The target was a DM13 domain-containing protein from Actinomycetes, with the sequence: MRQMAIGDVTYTDALGGRVTFTQTEDFTVRMTGQFNEGFDDQDAKVLLHVGDVPPAGSLDLGINPPGTSAFEHDFNGVTIADFTDVPIRIIAGNSVVAVCDPTVPVF

The starting antibody Fv, its chains numbered sequentially and prefixed H: and L: (target residues have no prefix), was: VH: QVQLVQSGAEVKKPGASVKVSCKAFGYISSYDEIHWVRQAPGQGLEWVGWIRLKKDKTRYAQKFQGRVTMTRDTSISTAYMELSRLRSDDTAVYYCARLDYKLNDALDSWGQGTMVTVSS VL: DIQMTQSPSSVSASVGDRVTIACQASQYIYGLLNWYQQRPGKAPQLLIYAANNLHSGVPSRFSGSGSGTDFTLTINSLQPEDFATYYCQQDYGVYFTFGGGTKLEIK

Modelled complex:
């Protein structure tokens, strides 16, 4: 098993875009991405449910129908291993918009 | 389309341990979870925890931390829940249930339940 | 932990009646709420997932609604086989929790 290192990356593609997780500090993982479809209600609150990482509550993804603006969020107290090879659910309002394929590592 | 079949009823004394099995028939993704939920006589449902079949990942309700262990044997498609240091208030029916990772974290298939009775 | 409060704790109704069961979450959970039916002596069965999505094979007389903190399960034209206990359950948090249940008795 490869050891975790700062700069390690995992990602999944969905909704015409990509969500990427990067180990930026010893216990900080940065989520970045953009979606290009699946978001028709600009007033919907969006939640990303990533594996078993505690939900961050309503994320400001900047809905810009039919997608989002570029987004960024830092998770503290976690490592890239928590985000590797896990599925992601995307919820807008009370609808599951997508269940993303499990994330894949990049070095 | 998934069927879960659990081991038979158990009678235990306080302080003992019990290990309940849950055998799956049908397709289960390695990203699915097997959840355990218990129900004391005449009471509601209480979530105990889950095991994800990939990477042996587990999560336990805080109430059971240190007393419960969930494991699996992929060669026979079976999950296990072991509860130690049993008390009389652990008397309950213990259910296993599958969470389909493609569904909205819903428990869509349930085992028949295993009665565990703890008495002196 | 997120507390789920169901009301009423029991209800008596006649065949053909419309019955509504309420579930309230102690915090905002989006639409991440499921409903289960448990007939006497049987394991629970999934009825509704994500607040308002009917599980496969569930009769159309069942419906769910709500978002955020307040949710309802409605049974239109009650049938004798609907005599059961109904549980709501949230899957927003890292720890699942169930409501206390509502026992439906058929007159």
């Amino acid at each position: 098993m490869r050891q975790m290192a700062i700069g390690d990356v995992t990602y999944t593609d969905a909704l015409g875009g990509r969500v990427t997780f990067t180990q930026t500090e010893d216990f900080t993982v940065r989520m970045t991405g953009q979606f290009n479809e699946g978001f028709d209600d600009q007033d919907a609150k969006v939640l990303l449910h990533v594996g078993d990482v505690p939900p961050a509550g309503s994320l400001d993804l900047g809905i810009n129908p039919p997608g989002t603006s570029a987004f960024e969020h830092d998770f503290n107290g976690v490592t890239i291993a928590d985000f590797t090879d896990v599925p992601i659910r995307i919820i807008a309002g009370n609808s599951v918009v997508a269940v993303c394929d499990p994330t894949v590592p990049v070095f | 389309q998934v069927q879960l079949v659990q081991s038979g009823a158990e009678v235990k004394k306080p302080g003992a341990s019990v290990k309940v099995s849950c055998k799956a028939f049908g397709y289960i993704s390695s990203y699915d979870e097997i959840h355990w939920v218990r129900q004391a006589p005449g009471q509601g449902l209480e979530w105990v925890g889950w095991i994800r079949l990939k990477k042996d990942k587990t999560r336990y309700a805080q109430k059971f931390q240190g007393r419960v262990t969930m494991t699996r044997d992929t060669s026979i498609s079976t999950a296990y829940m072991e509860l130690s240091r049993l008390r009389s208030d652990d008397t309950a029916v213990y259910y296993c249930a599958r969470l389909d990772y493609k569904l909205n974290d819903a428990l869509d298939s349930w085992g028949q339940g295993t009665m565990v009775t703890v008495s002196s | 932990d997120i507390q789920m409060t169901q009301s009423p704790s029991s209800v008596s109704a006649s065949v053909g009646d419309r019955v509504t069961i309420a579930c309230q979450a102690s915090q905002y959970i989006y639409g991440l709420l499921n409903w289960y039916q448990q007939r006497p002596g049987k394991a629970p069965q999934l009825l509704i997932y994500a607040a308002n999505n009917l599980h496969s094979g569930v009769p159309s007389r069942f419906s769910g609604s709500g978002s955020g903190t307040d949710f309802t399960l409605t049974i239109n034209s009650l049938q004798p086989e609907d005599f059961a206990t109904y549980y709501c359950q949230q899957d927003y948090g890292v720890y699942f929790t169930f409501g206390g249940g509502t026992k439906l008795e058929i007159k």

Every structure and binding outcome described here came from prediction, and none was measured.

The first design combined H:Ser30Thr, at a CDR-H1 position with no consistent target contact, and H:Asn104Asp, at a CDR-H3 position that rested against Val96. According to the prediction, this variant bound far worse than the starting design, which remained the working design. It could not be placed reliably on the target, leaving no contacts to explain the loss.

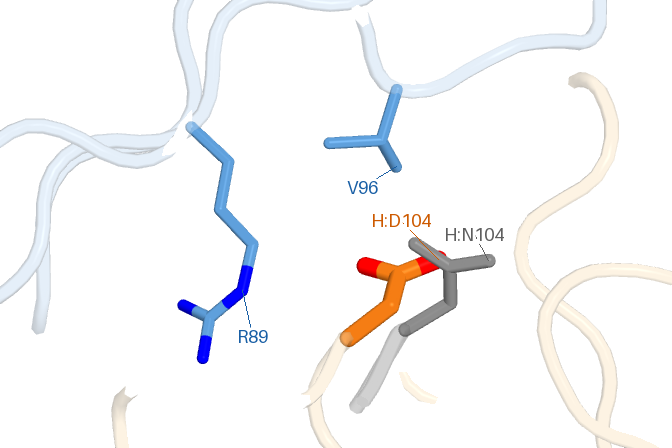
H:Asn104Asp beside Arg89 and Val96, with the old side chain in gray, the new one in orange and target residues in blue. Only one of the repeated predictions is pictured each time, with dashes for its possible hydrogen bonds; a bond that most other predictions lack is treated as absent in the text.

The second design paired L:Leu32Ser in CDR-L1 with L:Asn52Thr in CDR-L2. The leucine had lain against Ile91, while the asparagine only grazed Asn94. Predicted affinity declined sharply, and no dependable binding mode emerged. A small, polar serine may have left the hydrophobic Ile91 uncovered, although the mutations were not tested separately.

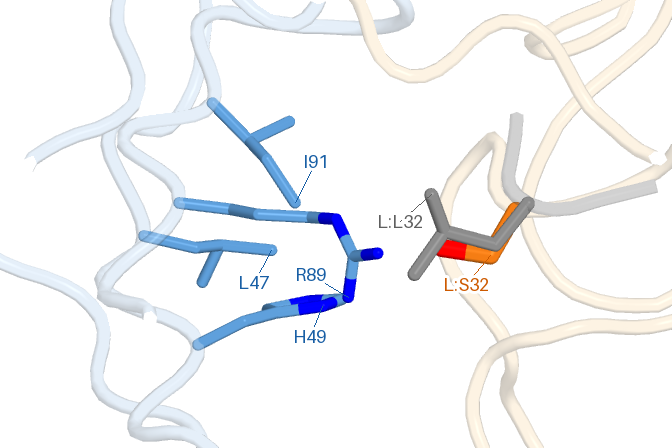
L:Leu32Ser among Leu47, His49, Arg89 and Ile91.

In the third design, H:Asp105Ser replaced a CDR-H3 residue salt-bridged to Arg89, and L:Val94Ser a CDR-L3 residue touching Pro54. Introducing them left predicted affinity about the same, and neither was kept. H:Ser105 still touched Arg89, and L:Ser94 hydrogen-bonded to the Asp52 backbone. The salt bridge thus appeared either dispensable or offset by the new bond.

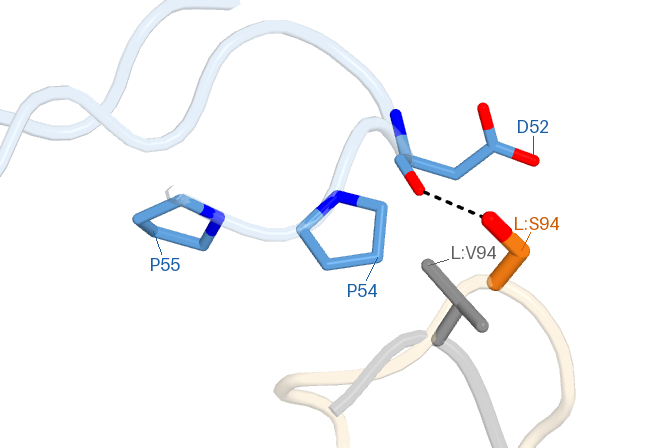
L:Val94Ser near Asp52, Pro54 and Pro55.

The fourth design carried H:Lys57Ile in CDR-H2 and H:Tyr101His in CDR-H3, where the lysine had formed a salt bridge with Asp52 and the tyrosine had leaned on Pro87. The variant was predicted to bind far worse than the working design, and its placement was uncertain. Losing either the charge pair or the larger ring against proline could have been responsible.

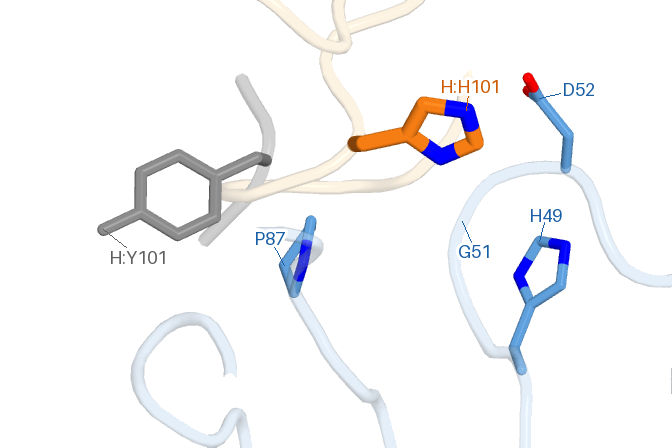
H:Tyr101His with His49, Gly51, Asp52 and Pro87.

The fifth design introduced H:Tyr31Arg and L:Asp91Arg. The CDR-H1 tyrosine had hydrogen-bonded to Asp85 and touched Pro102, while the CDR-L3 aspartate brushed His49 and Arg89. Computed affinity held steady, and the working design was unchanged. H:Arg31 formed a salt bridge with Asp85, but H:Lys54 lost its own. L:Arg91 hydrogen-bonded to His49 and Gly51, but brought positive charge close to Arg89. Gains and costs plausibly cancelled.

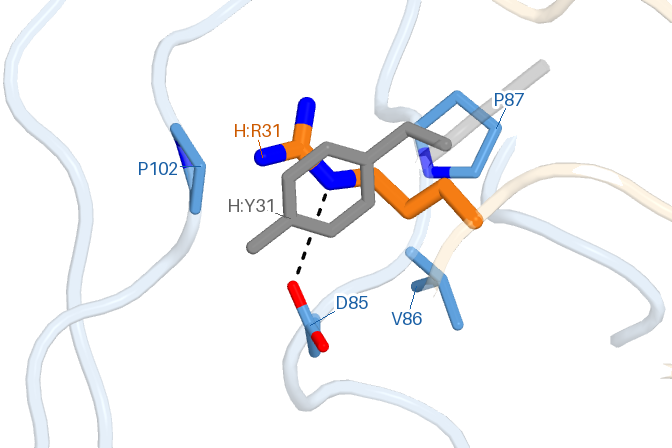
H:Tyr31Arg alongside Asp85, Val86, Pro87 and Pro102.

The sixth design revisited H:Asn104Asp, at the Val96 contact, together with L:Gly31Val, at a CDR-L1 glycine that scarcely reached Gly93 and Asn94. These mutations raised predicted affinity, and the variant became the working design. L:Val31 settled against Asn94 and Ser95, its neighbors L:Tyr30 and L:Leu32 gained contacts, and the H:Asp104 backbone hydrogen-bonded to Arg89. Fuller packing along CDR-L1 probably helped. Given the first design, the outcome with H:Asn104Asp seemed to depend on the accompanying mutation.

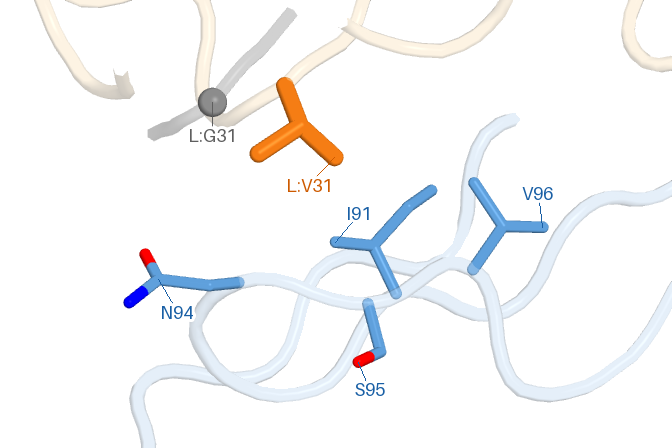
L:Gly31Val next to Ile91, Asn94, Ser95 and Val96.

The seventh design added L:Ala50Asp and L:Asp91Pro. The CDR-L2 alanine had skimmed Val96, whereas the aspartate by now made a salt bridge to Arg89 and backbone hydrogen bonds to His49 and Arg89. In the prediction, the variant bound much like the working design, and it was not adopted. L:Pro91 kept the bond to His49, while L:Asp50 paired with Arg89, suggesting that another loop could supply the countercharge.

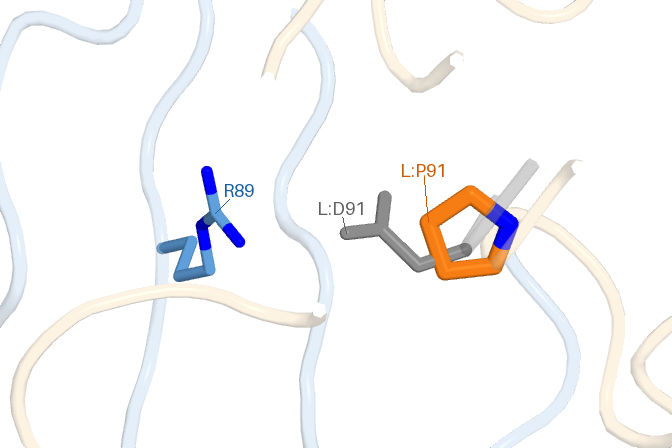
L:Asp91Pro beside Arg89.

The eighth design comprised L:Tyr30Lys and L:Val94Asn. The tyrosine had lain across Lys45, Leu47 and Ile91 and hydrogen-bonded to the Ser58 backbone, and the valine had touched Asp52. Modelled affinity fell steeply, with no credible complex. Because the third design had tolerated a polar replacement for L:Val94, the likelier cause was the lysine, which removed a broad ring and could have repelled Lys45.

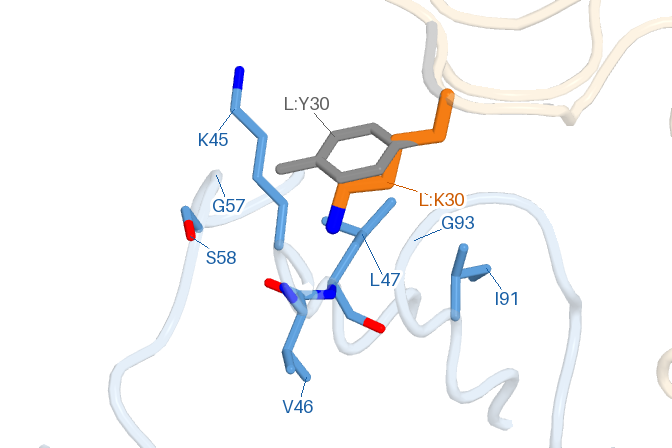
L:Tyr30Lys, laid onto the earlier design's pose, with Lys45, Leu47, Ser58 and Ile91.

In the ninth design, L:Val31Tyr altered the contact with Asn94 and Ser95, and L:Tyr92Glu replaced a CDR-L3 residue that covered Leu47 and Pro55 and bonded through its backbone to His49. The pair greatly lowered predicted affinity, and the binding orientation was unresolved. Tyrosine may have been too bulky for the valine's place, or glutamate poorly suited to a nonpolar patch.

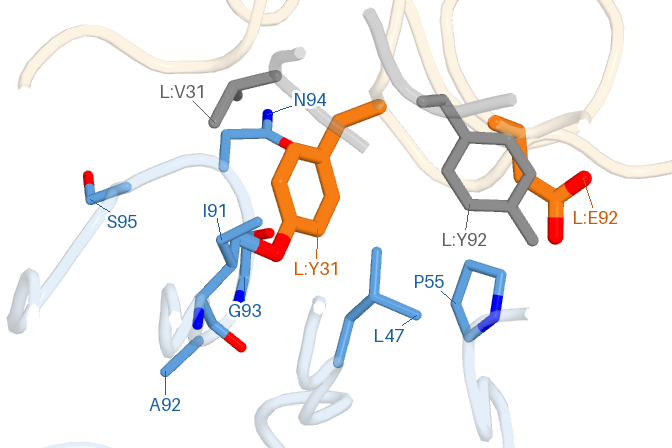
L:Val31Tyr and L:Tyr92Glu with Leu47, Pro55, Ile91, Asn94 and Ser95.

The tenth design made H:Lys57Tyr, at the salt bridge to Asp52, and H:Asp104Phe, at the backbone hydrogen bond to Arg89. It was predicted to bind far more weakly than the working design and had no reliable placement. As in the fourth design, removing the lysine's charge may have mattered, though a large hydrophobic ring near Arg89 was also suspect.

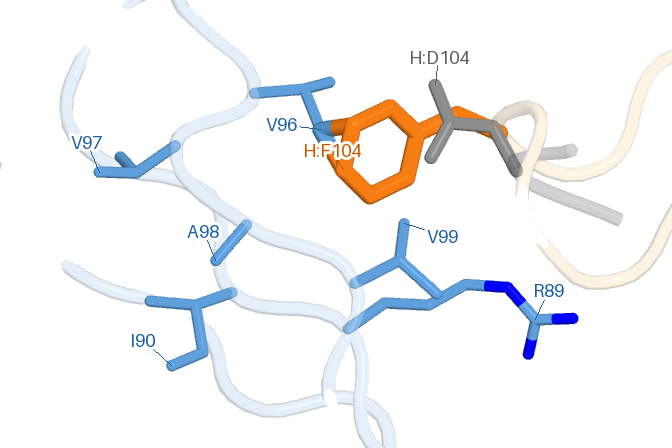
H:Asp104Phe near Arg89, Val96 and Val99.

The eleventh design combined H:Asp32Ser, at a CDR-H1 position without lasting target contact, and H:Lys55Ser, at a CDR-H2 position salt-bridged to Asp85. Predicted affinity improved, and both mutations entered the working design. H:Ser32 still made no steady contact, while H:Ser55 hydrogen-bonded to Asp85. Nearby, H:Arg52 took over from H:Arg59 in pairing with Asp52, and also reached Pro87 and the Asp85 backbone. The benefit may therefore have come indirectly, through rearrangement of CDR-H2.

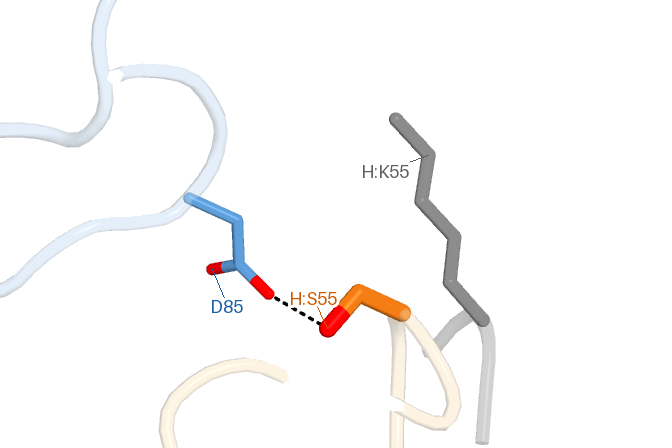
H:Lys55Ser beside Asp85.

The twelfth design changed both of these arginines, through H:Arg52Lys and H:Arg59Asp. The former had engaged Asp52, Asp85 and Pro87, and the latter Pro54 and the Asp52 backbone. Introducing the mutations reduced computed affinity severely. H:Lys52 retained only the hydrogen bond to the Asp85 backbone, H:Asp59 sat close to Asp52, and H:Trp50 and H:Ser55 lost contacts. Repulsion between the aspartates, compounded by the missing salt bridge, was a likely explanation.

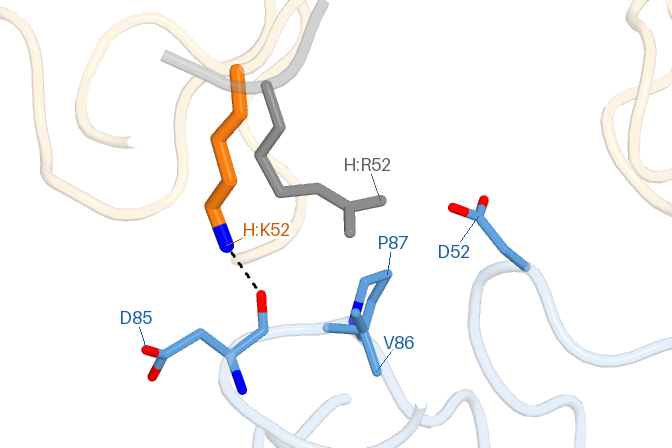
H:Arg52Lys with Asp52, Asp85, Val86 and Pro87.

The thirteenth design paired H:Arg59Lys, at the contact with Asp52 and Pro54, with H:Tyr101His, where the tyrosine had touched Pro87 and hydrogen-bonded to Asp85. According to the prediction, it bound worse than the working design. H:Lys59 formed a salt bridge with Asp52 and H:His101 stayed against Pro87, but the tyrosine's bond to Asp85 disappeared, as did several H:Arg52 interactions. Histidine had now featured in two predicted losses, hinting that tyrosine's longer reach mattered.

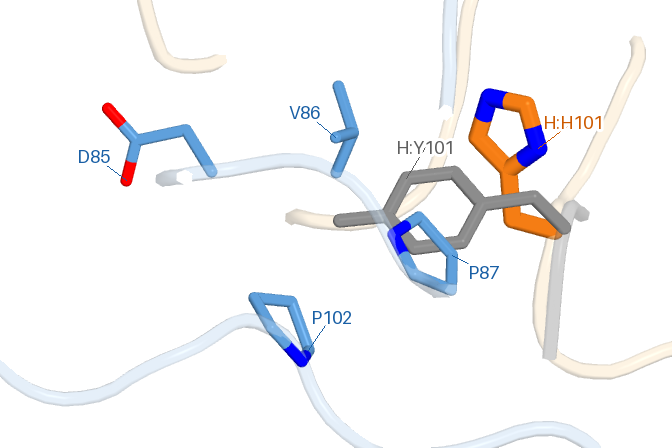
H:Tyr101His among Asp85, Val86, Pro87 and Pro102.

The fourteenth design carried L:Leu32Phe and L:Tyr92Gln. The leucine had nestled among His49, Arg89 and Ile91, and the tyrosine at this stage contacted His49 and Ser58. Expected affinity dropped markedly, and no trustworthy complex was obtained. Phenylalanine may have overfilled a space suited to leucine, or glutamine, like glutamate before it, may have failed to replace the aromatic surface.

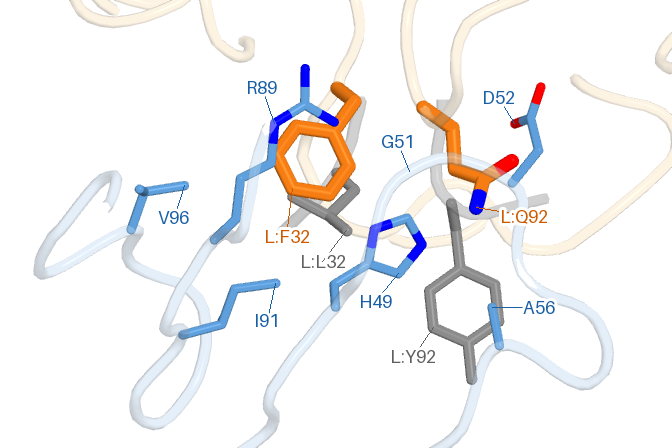
L:Leu32Phe and L:Tyr92Gln near His49, Asp52, Arg89 and Ile91.

The fifteenth design introduced H:Ser29Phe, at a CDR-H1 position with no persistent target contact, and H:Asp105Gly, at a salt bridge to Arg89. Together they raised predicted affinity and were retained. H:Phe29 gained no steady contact and H:Gly105 hardly reached Arg89, so their own contacts did not explain the gain. A change in loop shape was possible, since H:Lys54 paired with Asp85, H:Arg52 shifted from Pro87 to Val86, and H:Ser55 lost its hydrogen bond.

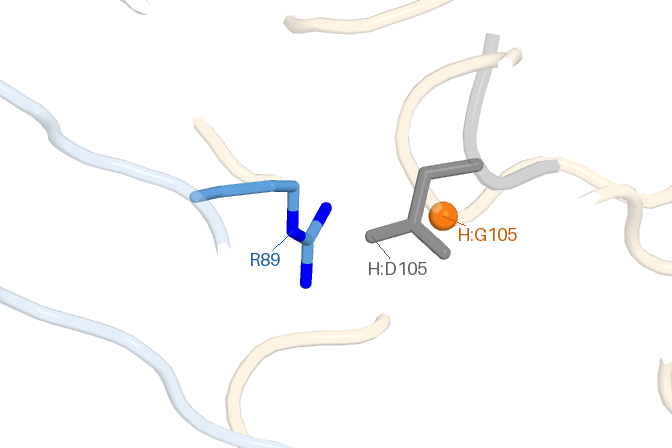
H:Asp105Gly beside Arg89.

This design was the best overall, with a confidently modelled interface and far better predicted binding than the start. It carried H:Ser29Phe, H:Asp32Ser, H:Lys55Ser, H:Asn104Asp, H:Asp105Gly and L:Gly31Val, giving the sequence: VH: QVQLVQSGAEVKKPGASVKVSCKAFGYIFSYSEIHWVRQAPGQGLEWVGWIRLKSDKTRYAQKFQGRVTMTRDTSISTAYMELSRLRSDDTAVYYCARLDYKLDGALDSWGQGTMVTVSS VL: DIQMTQSPSSVSASVGDRVTIACQASQYIYVLLNWYQQRPGKAPQLLIYAANNLHSGVPSRFSGSGSGTDFTLTINSLQPEDFATYYCQQDYGVYFTFGGGTKLEIK

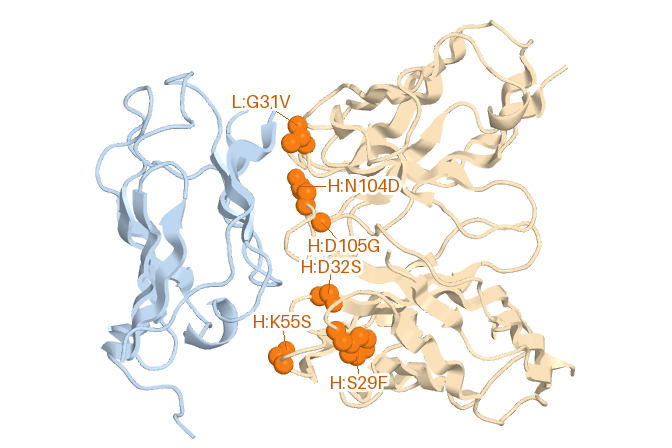
The final complex, with the target in pale blue, the binder in pale orange and side chains that differ from the start as orange spheres.

Because mutations always came in pairs, preferences at single positions remained inferences. On the light chain, the predictions favored nonpolar side chains of matched size: aromatic L:Tyr30 and L:Tyr92 around Leu47, medium-sized L:Leu32 against His49, Arg89 and Ile91, and compact L:Val31 at Asn94 and Ser95. On the heavy chain, they favored H:Tyr101 over Asp85 to Pro87 and a basic CDR-H2 facing the target's acids, with H:Arg52 and H:Arg59 at Asp52, H:Lys54 at Asp85 and H:Lys57 at Asp82. Arg89 was met by the acidic H:Asp104 and L:Asp91, although not every salt bridge was needed, as small residues served in place of H:Lys55 and H:Asp105. The predictions disfavored designs that exchanged the tyrosines at L:30, L:92 or H:101 for more polar residues, removed the charge of H:Lys57, placed an acid beside Asp52, shrank L:Leu32, or put bulky rings at L:31, L:32 or H:104.